Design review: a minibinder for a winged helix-turn-helix regulator

The target is a winged helix-turn-helix transcriptional regulator from Bacteroidota.

Target sequence: MNPPLFDLTYCPIVPALEVIGGKWKPLVVYHIYLGAQRFGSLLRCIPTISKTMLTQQLRELERDGLLHREVFAEVPSRVEYTLTQTGLSLLPVLKAIGAWGRQLKEQQAVPELVA

Starting binder sequence: SLSEEERKKYKEALIKAIENPEKVENPELLPEALMVSAKSLDDDEEIQKALKKVGLSVGELFNIFVAAHMMYGNPEEQGKAIAELLKEVIKAKQ

Here is the predicted structure of the unmutated complex.
């Protein structure tokens, strides 16, 4: 579905949020980038996500072209997720979101991460 | 790709930081040390022993790495943040 063509002030952030919206997809993408590339590893690294939600997030990210799922034919079978070029292109955006989130936290709390 | 000797150096830096975050001498090594170790965190016996010794889970360690990597763009600042977060998280468990 295309955004309305008549509204040239339509903010392009809307299609971006449709792809990465919610807290789970940015977290999953960043964890995969940093090496948590298996389903079990992601569950352990994002302990608040359910198995059902993680399954759905991975399917949606693969559908949207952000990650690649690879099955290795070994015993037992191993599945790994890696970022596509499109997925890698998202990382600077996620870093900017994280930096902004840190600024918000510092405005409301004693800084804990700066010496 | 890294040699086995280089991987051992990074693993030792990570273990030292987990066990004694107050005395991290080369914090700039920590982001790469975590990146190199990422696939083996769940099953490397030496890393697991260090985590258990301080009561830190693999998930908590990785989340410290993610947070530091997201907040800073260079290895020195990332490593300092990793060390500070390690101190805070481990202290909260004791």
């Amino acid at each position: 579905m295309n955004p309305p063509l008549f509204d040239l002030t339509y903010c392009p952030i809307v299609p971006a949020l449709e792809v990465i919206g919610g807290k789970w997809k940015p977290l999953v993408v960043y964890h995969i980038y940093l090496g948590a590339q298996r389903f079990g590893s992601l569950l352990r690294c994002i302990p608040t996500i359910s198995k059902t939600m993680l399954t759905q997030q991975l399917r949606e990210l693969e559908r949207d072209g952000l990650l690649h799922r690879e099955v290795f034919a070994e015993v037992p079978s191993r599945v790994e997720y890696t970022l596509t070029q499109t997925g890698l292109s998202l990382l600077p955006v996620l870093k900017a979101i994280g930096a902004w989130g840190r600024q918000l936290k510092e405005q409301q709390a004693v800084p804990e991460l700066v010496a | 790709s890294l040699s086995e000797e280089e991987r051992k150096k990074y693993k030792e830096a990570l273990i030292k930081a987990i066990e004694n975050p107050e005395k991290v001498e080369n914090p700039e090594l920590l982001p790469e040390a975590l990146m190199v170790s990422a696939k083996s965190l769940d099953d490397d016996e030496e890393i697991q022993k260090a985590l258990k010794k301080v009561g830190l889970s693999v998930g908590e360690l990785f989340n410290i790495f993610v947070a530091a990597h997201m907040m800073y763009g260079n290895p020195e600042e990332q490593g300092k943040a990793i060390a500070e977060l390690l101190k805070e998280v481990i202290k909260a468990k004791q």

All structures and binding changes described here are computational predictions, not experimental observations.

Introduce F62R into the starting binder and predicted binding declines. Phe62, on the binder's fourth helix, lies against the target's His31, Leu34, Gly35, Ala36 and Cys45. With arginine there, the complex cannot be modelled reliably. In this design, the largely nonpolar patch seems to need the ring.

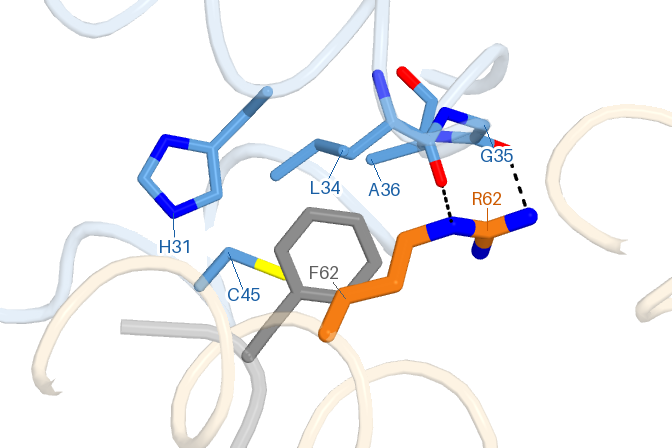
F62R beside target His31, Leu34 and Cys45, with the old side chain gray, the new one orange and target residues blue. In every panel, a dashed line is a polar contact in that particular model; the text follows the consensus of the predictions, so the two can differ.

The next candidate is H69S, and its predicted affinity worsens. The binder's His69 hydrogen-bonds to target Tyr30, rests against Tyr30 and Leu34, and bonds to Lys95 through its backbone. The variant has no dependable placement, plausibly because serine is too short to replace the ring's contacts.

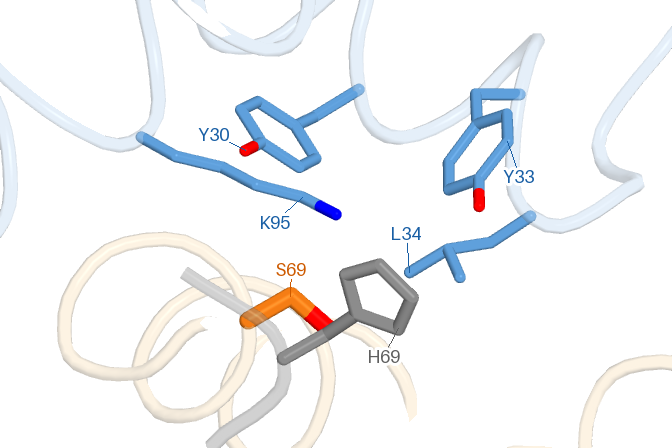
H69S with target Tyr30, Tyr33, Leu34 and Lys95.

With D42P/F62Q/Q78H/A81H, the computed affinity falls. The binder gives up the Phe62 ring and Asp42, a loop residue that hydrogen-bonds to target Ser41 and forms a salt bridge with Arg44. Binder positions 78 and 81 had little or no contact. No clear binding arrangement emerges, and the four effects cannot be separated.

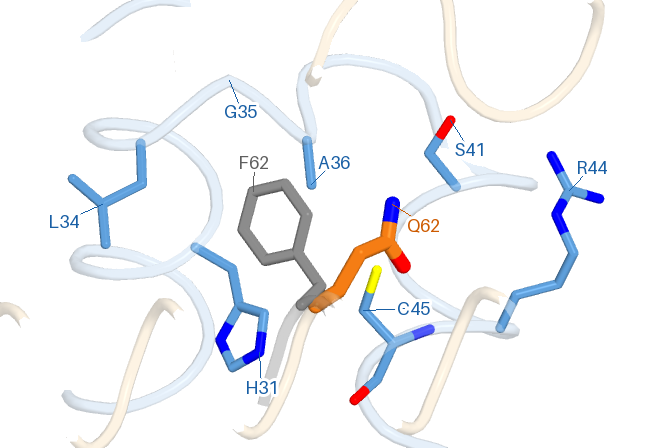
F62Q laid onto the earlier design's pose, with target His31, Leu34, Cys45 and nearby residues.

For the K39P variant, predicted affinity holds about steady. Lysine and proline both only graze target Gly35 and Gln37 from the binder's second helix. Elsewhere, binder Asp43 gains a salt bridge to target Arg38, and binder His69 replaces Met35 against target Tyr33. With no net benefit, the starting design stays.

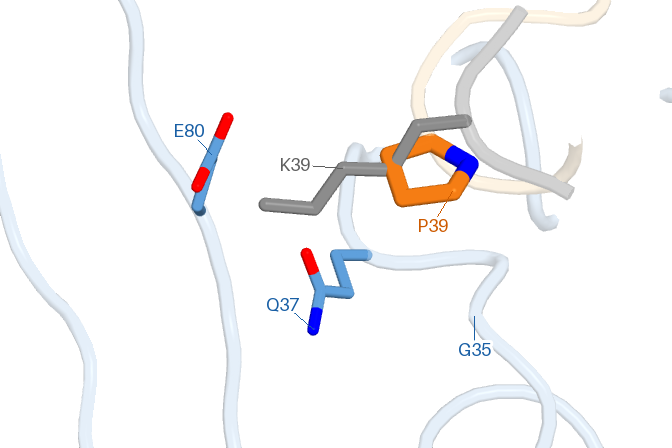
K39P with target Gly35, Gln37 and Glu80.

The F62T candidate is predicted to bind more weakly than the best design so far. Its placement on the target is uncertain. A short, branched threonine probably cannot cover the surface that phenylalanine spans, from target His31 to Cys45.

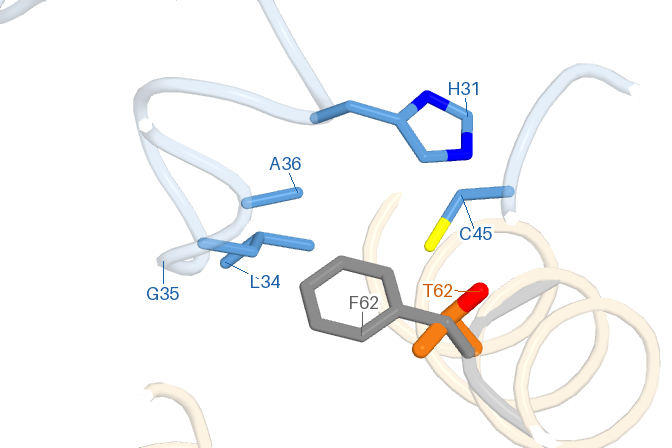
F62T laid onto the earlier design's pose, with target His31, Leu34, Gly35, Ala36 and Cys45.

Introduce N63E and what you get is a decline in modelled binding. The binder's Asn63 hydrogen-bonds to target His31 and the backbone of Cys45. Glutamate is longer and lacks the amide's hydrogen-bond donor, which may be why the variant finds no convincing fit.

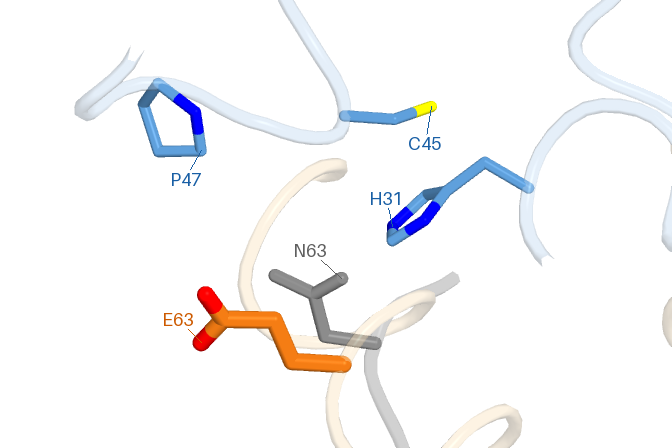
N63E with target His31, Cys45 and Pro47.

Next comes E88R, for which predicted affinity worsens. Glu88, on the binder's fifth helix, has no stable contact with the target, yet reversing its charge leaves the complex poorly defined. The contacts do not explain this.

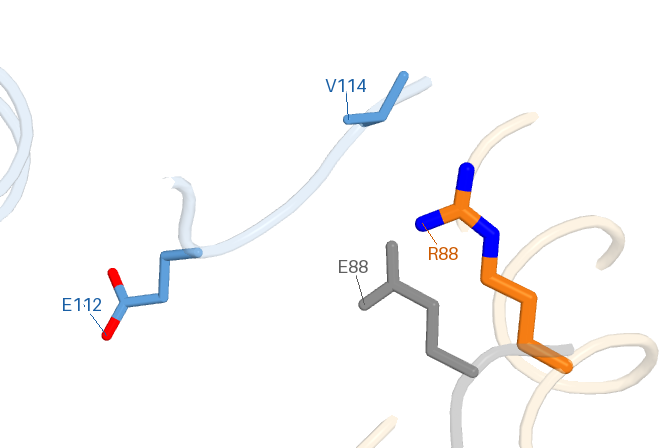
E88R with target Glu112 and Val114.

With E84K, the predicted affinity rises. Neither residue at this position on the binder's fifth helix holds a lasting target contact, and binder Met35 loses its packing against target Tyr33. Longer-range electrostatics could contribute, but the contacts offer no explanation. E84K is carried forward.

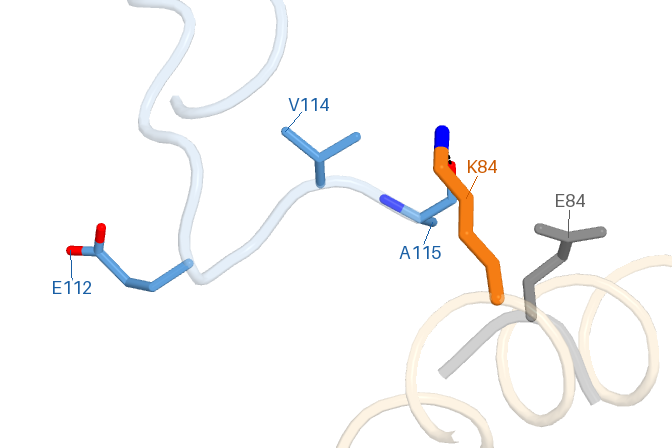
E84K with target Glu112, Val114 and Ala115.

For the D42Y/V66A/K84Q/E88D variant, computed affinity declines sharply. Tyrosine cannot reproduce the salt bridge from binder Asp42 to target Arg44, and alanine offers less than Val66 did against target His31 and Leu34. The newly adopted Lys84 also goes. Any of these could contribute, and no trustworthy structure of the complex results.

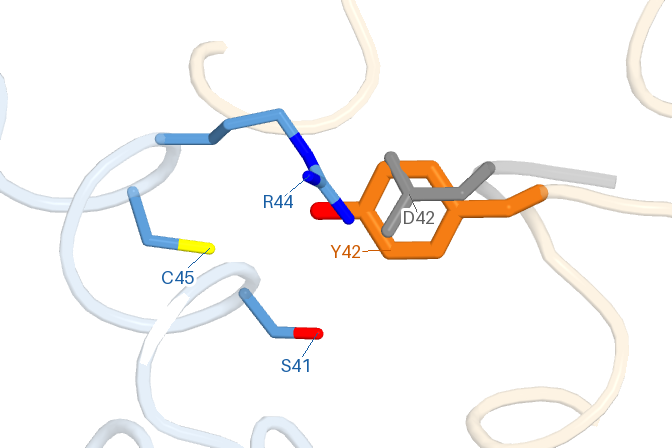
D42Y with target Ser41, Arg44 and Cys45.

The Q78H candidate is expected to bind more weakly than the best design so far. The binder's Gln78 just brushes target Lys95, whereas histidine makes no persistent contact. The backbone hydrogen bond from binder His69 to Lys95 also disappears, suggesting that this peripheral position influences how the fourth helix sits.

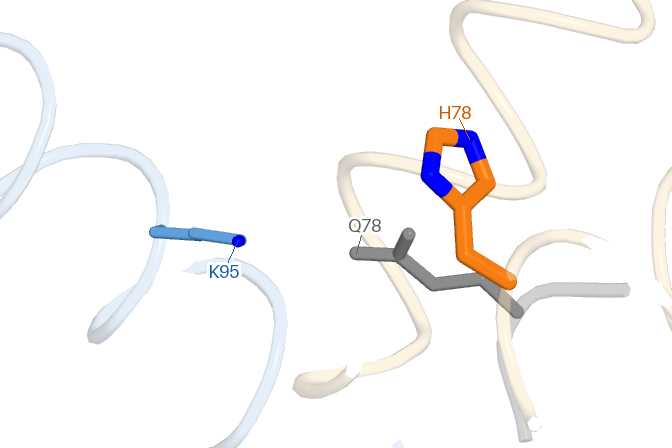
Q78H with target Lys95.

Introduce S40T/G59A/F65H/M71A and predicted binding improves greatly. Binder Ala59 packs against target Arg44 and Cys45, which glycine scarcely reached, and alanine also generally stabilizes a helix. His65 keeps the contact Phe65 had with target Leu34, Ala71 has less hold on target Arg102 than methionine had, and Thr40 stays off the interface.

Meanwhile, binder Phe62 loses contact with target His31 and Leu34, and Asp42 loses its bond to target Ser41. Ala59 is a plausible contributor to the gain, but no change is tested alone. All four are carried forward.

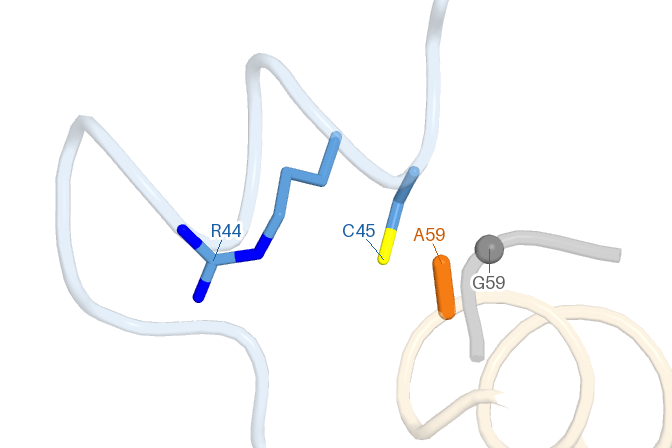
G59A with target Arg44 and Cys45.

The following candidate is F62P, and its predicted affinity worsens markedly. Of the target's Gly35, Ala36 and Cys45, all still touched by Phe62, proline reaches only Cys45. Binder Ala59 loses its own contact with that cysteine. Proline lacks a backbone NH and probably distorts the helix as well.

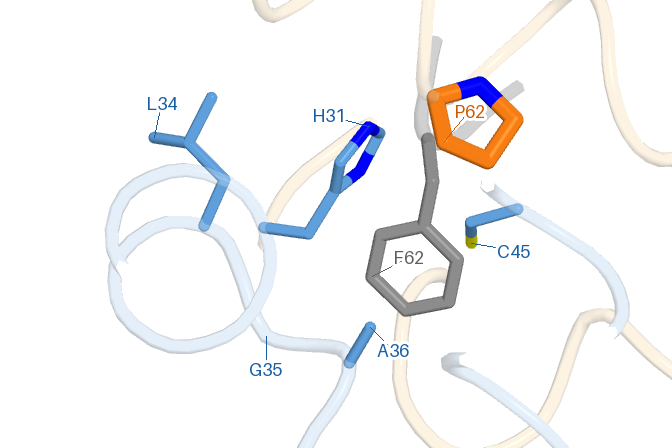
F62P with target His31, Leu34, Gly35, Ala36 and Cys45.

With A38S/F62L/H65F/Y72W, the modelled affinity falls. Binder Ser38 adds a hydrogen bond to the backbone of target Leu34, Phe65 packs against Leu34 as histidine did, and Trp72 lies against target Arg102. However, Leu62 misses target Gly35 and Ala36, and binder Lys39 loses a salt bridge to target Glu80. These losses may outweigh the additions, though none is isolated.

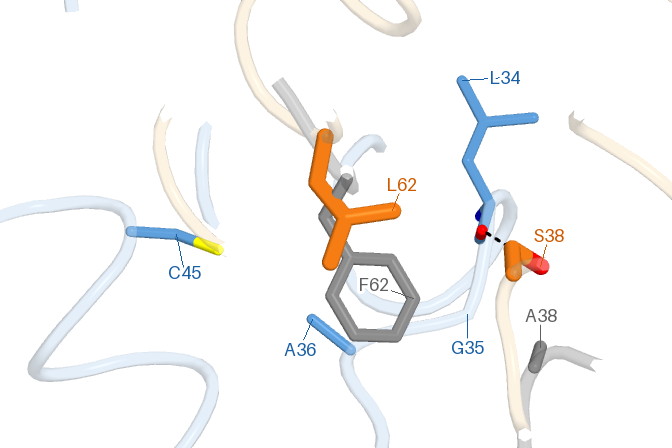
F62L and A38S with target Leu34, Gly35, Ala36 and Cys45.

For the F62R variant, now made on the best design so far, predicted affinity improves. Arg62 keeps the packing against target Ala36 and Cys45 and adds a hydrogen bond to the backbone of Gly35. Binder Lys39 trades target Glu80 for Gln37, Asp42 regains target Ser41, and Asp43 pairs with target Arg38, while binder Ala38 and His69 each shed a packing contact.

The same change lowered predicted binding in the starting design, where Phe62 also covered target His31 and Leu34. With those contacts already gone, replacing the ring presumably costs less. F62R is carried forward.

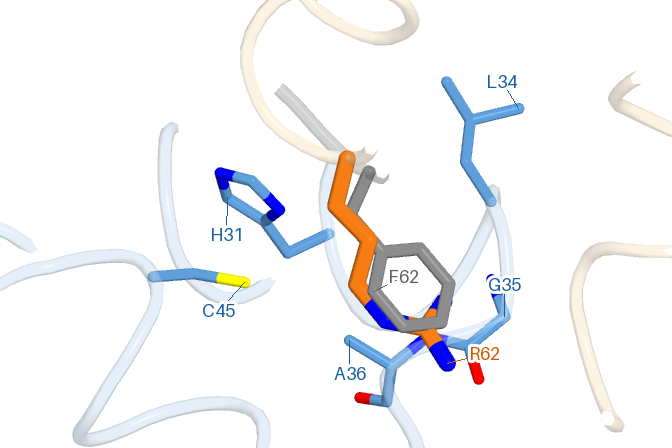
F62R with target His31, Leu34, Gly35, Ala36 and Cys45.

The D43H candidate is predicted to bind more weakly than the best design so far. Asp43, in a binder loop, forms a salt bridge with target Arg38, which histidine hardly touches. Binder Lys39 also slips off target Gln37. Losing the charge pair is the likely cost.

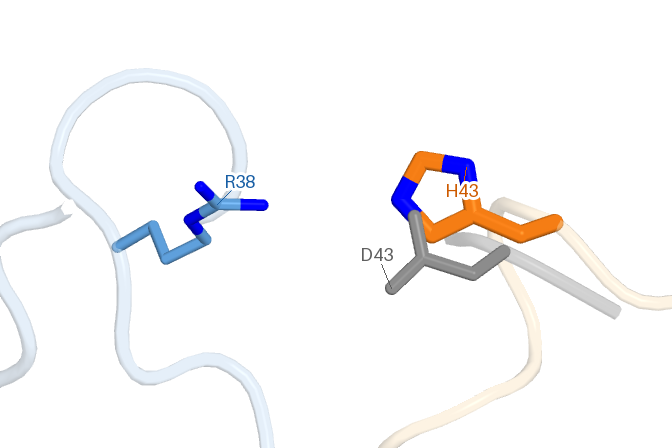
D43H with target Arg38.

Introduce A59M and the result is a steep decline in computed binding. Methionine retains target Arg44 and Cys45 and reaches Pro47 too. Yet binder Ala71 and Tyr72, at the helix's far end, lose the contacts they have by now with target Arg102, and Lys39 leaves target Gln37. The extra bulk may tilt the binder out of position.

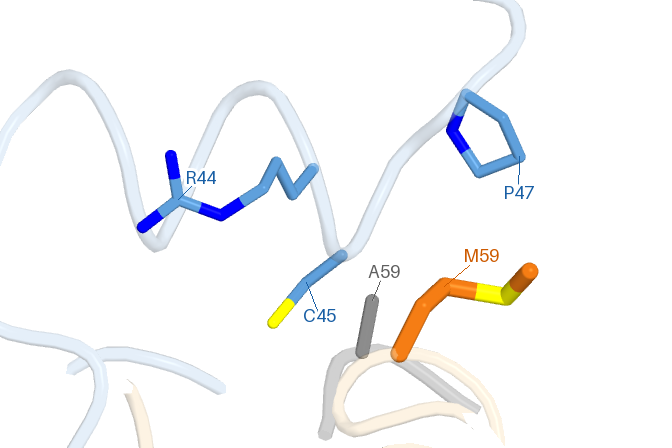
A59M with target Arg44, Cys45 and Pro47.

Next is K39L/N63T/A71G/Y72L, whose predicted affinity is much worse. Binder Leu39 and Leu72 preserve their predecessors' contacts, but Thr63 makes neither of the hydrogen bonds to target His31 and Cys45. Gly71 only skims target Arg102, although binder Ala67 picks up a backbone bond to it. The salt bridge to target Arg38 also goes. Losing Asn63 is a reasonable suspect, given N63E, but it is not the only one.

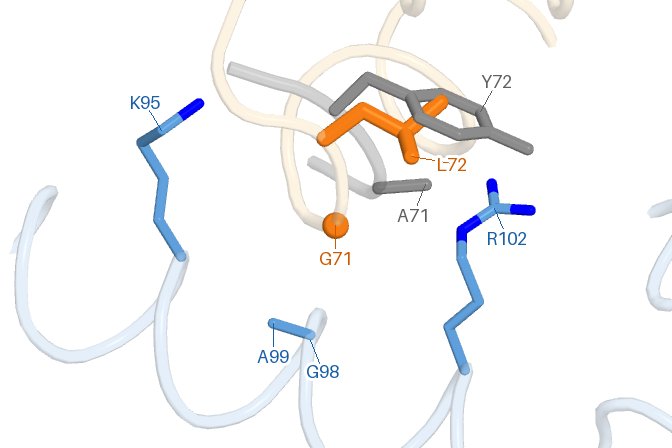
Y72L and A71G with target Lys95, Gly98, Ala99 and Arg102.

With K39Y/R62N/N63R/H69D, the expected affinity falls a long way. New polar contacts do form: binder Tyr39 to the backbone of target Tyr33, Asn62 to target His31 and the Leu34 backbone, and Asp69 to target Lys95, while keeping the bond to Tyr30. But Arg63 loses both of asparagine's hydrogen bonds, position 62 no longer bonds to target Gly35, and binder Met70 and Tyr72 let go of target Gly98 and Lys95, respectively. The new contacts apparently do not compensate.

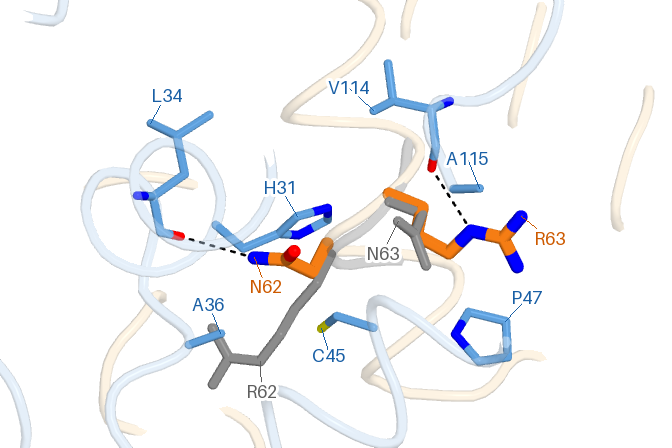
R62N and N63R with target His31, Leu34, Ala36, Cys45 and nearby residues.

The best design overall carries S40T/G59A/F62R/F65H/M71A/E84K. It is predicted to bind far better than the start, with a confidently modelled interface.

Final binder sequence: SLSEEERKKYKEALIKAIENPEKVENPELLPEALMVSAKTLDDDEEIQKALKKVGLSVAELRNIHVAAHMAYGNPEEQGKAIAKLLKEVIKAKQ

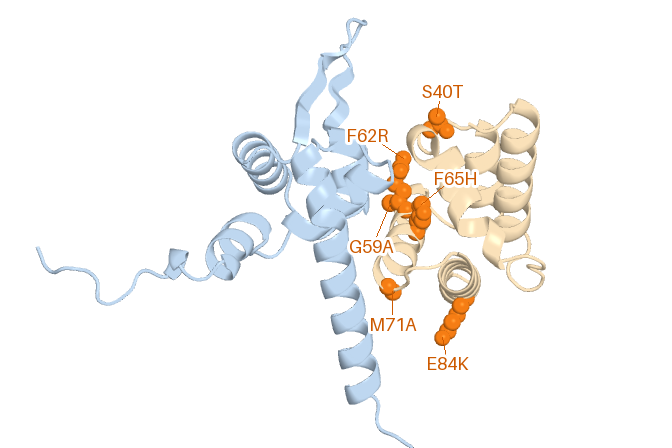
The final complex, with the target pale blue, the binder pale orange and side chains that differ from the start as orange spheres.

The predictions favor a binder whose fourth helix carries the interface. It needs a small residue, alanine, at 59 against target Arg44 and Cys45, and asparagine at 63 to bond with target His31 and Cys45. Binder His65, Val66, His69 and Met70 together cover target Tyr30 and Leu34, with His69 supplying both a ring and a hydrogen bond. Binder Ala71 and Tyr72 anchor the far end at target Lys95 and Arg102, and aspartates at 42 and 43 complement target Arg44 and Arg38.

Binder position 62 is best filled by a side chain large enough to reach target Gly35 and Ala36: phenylalanine while it also covers His31 and Leu34, arginine in the later setting. The predictions argue against proline or threonine there, bulk at 59, serine at 69 and replacing Asn63 or either loop aspartate. They favor keeping the binder's Gln78, Lys84 and Glu88, even though these make little or no direct contact.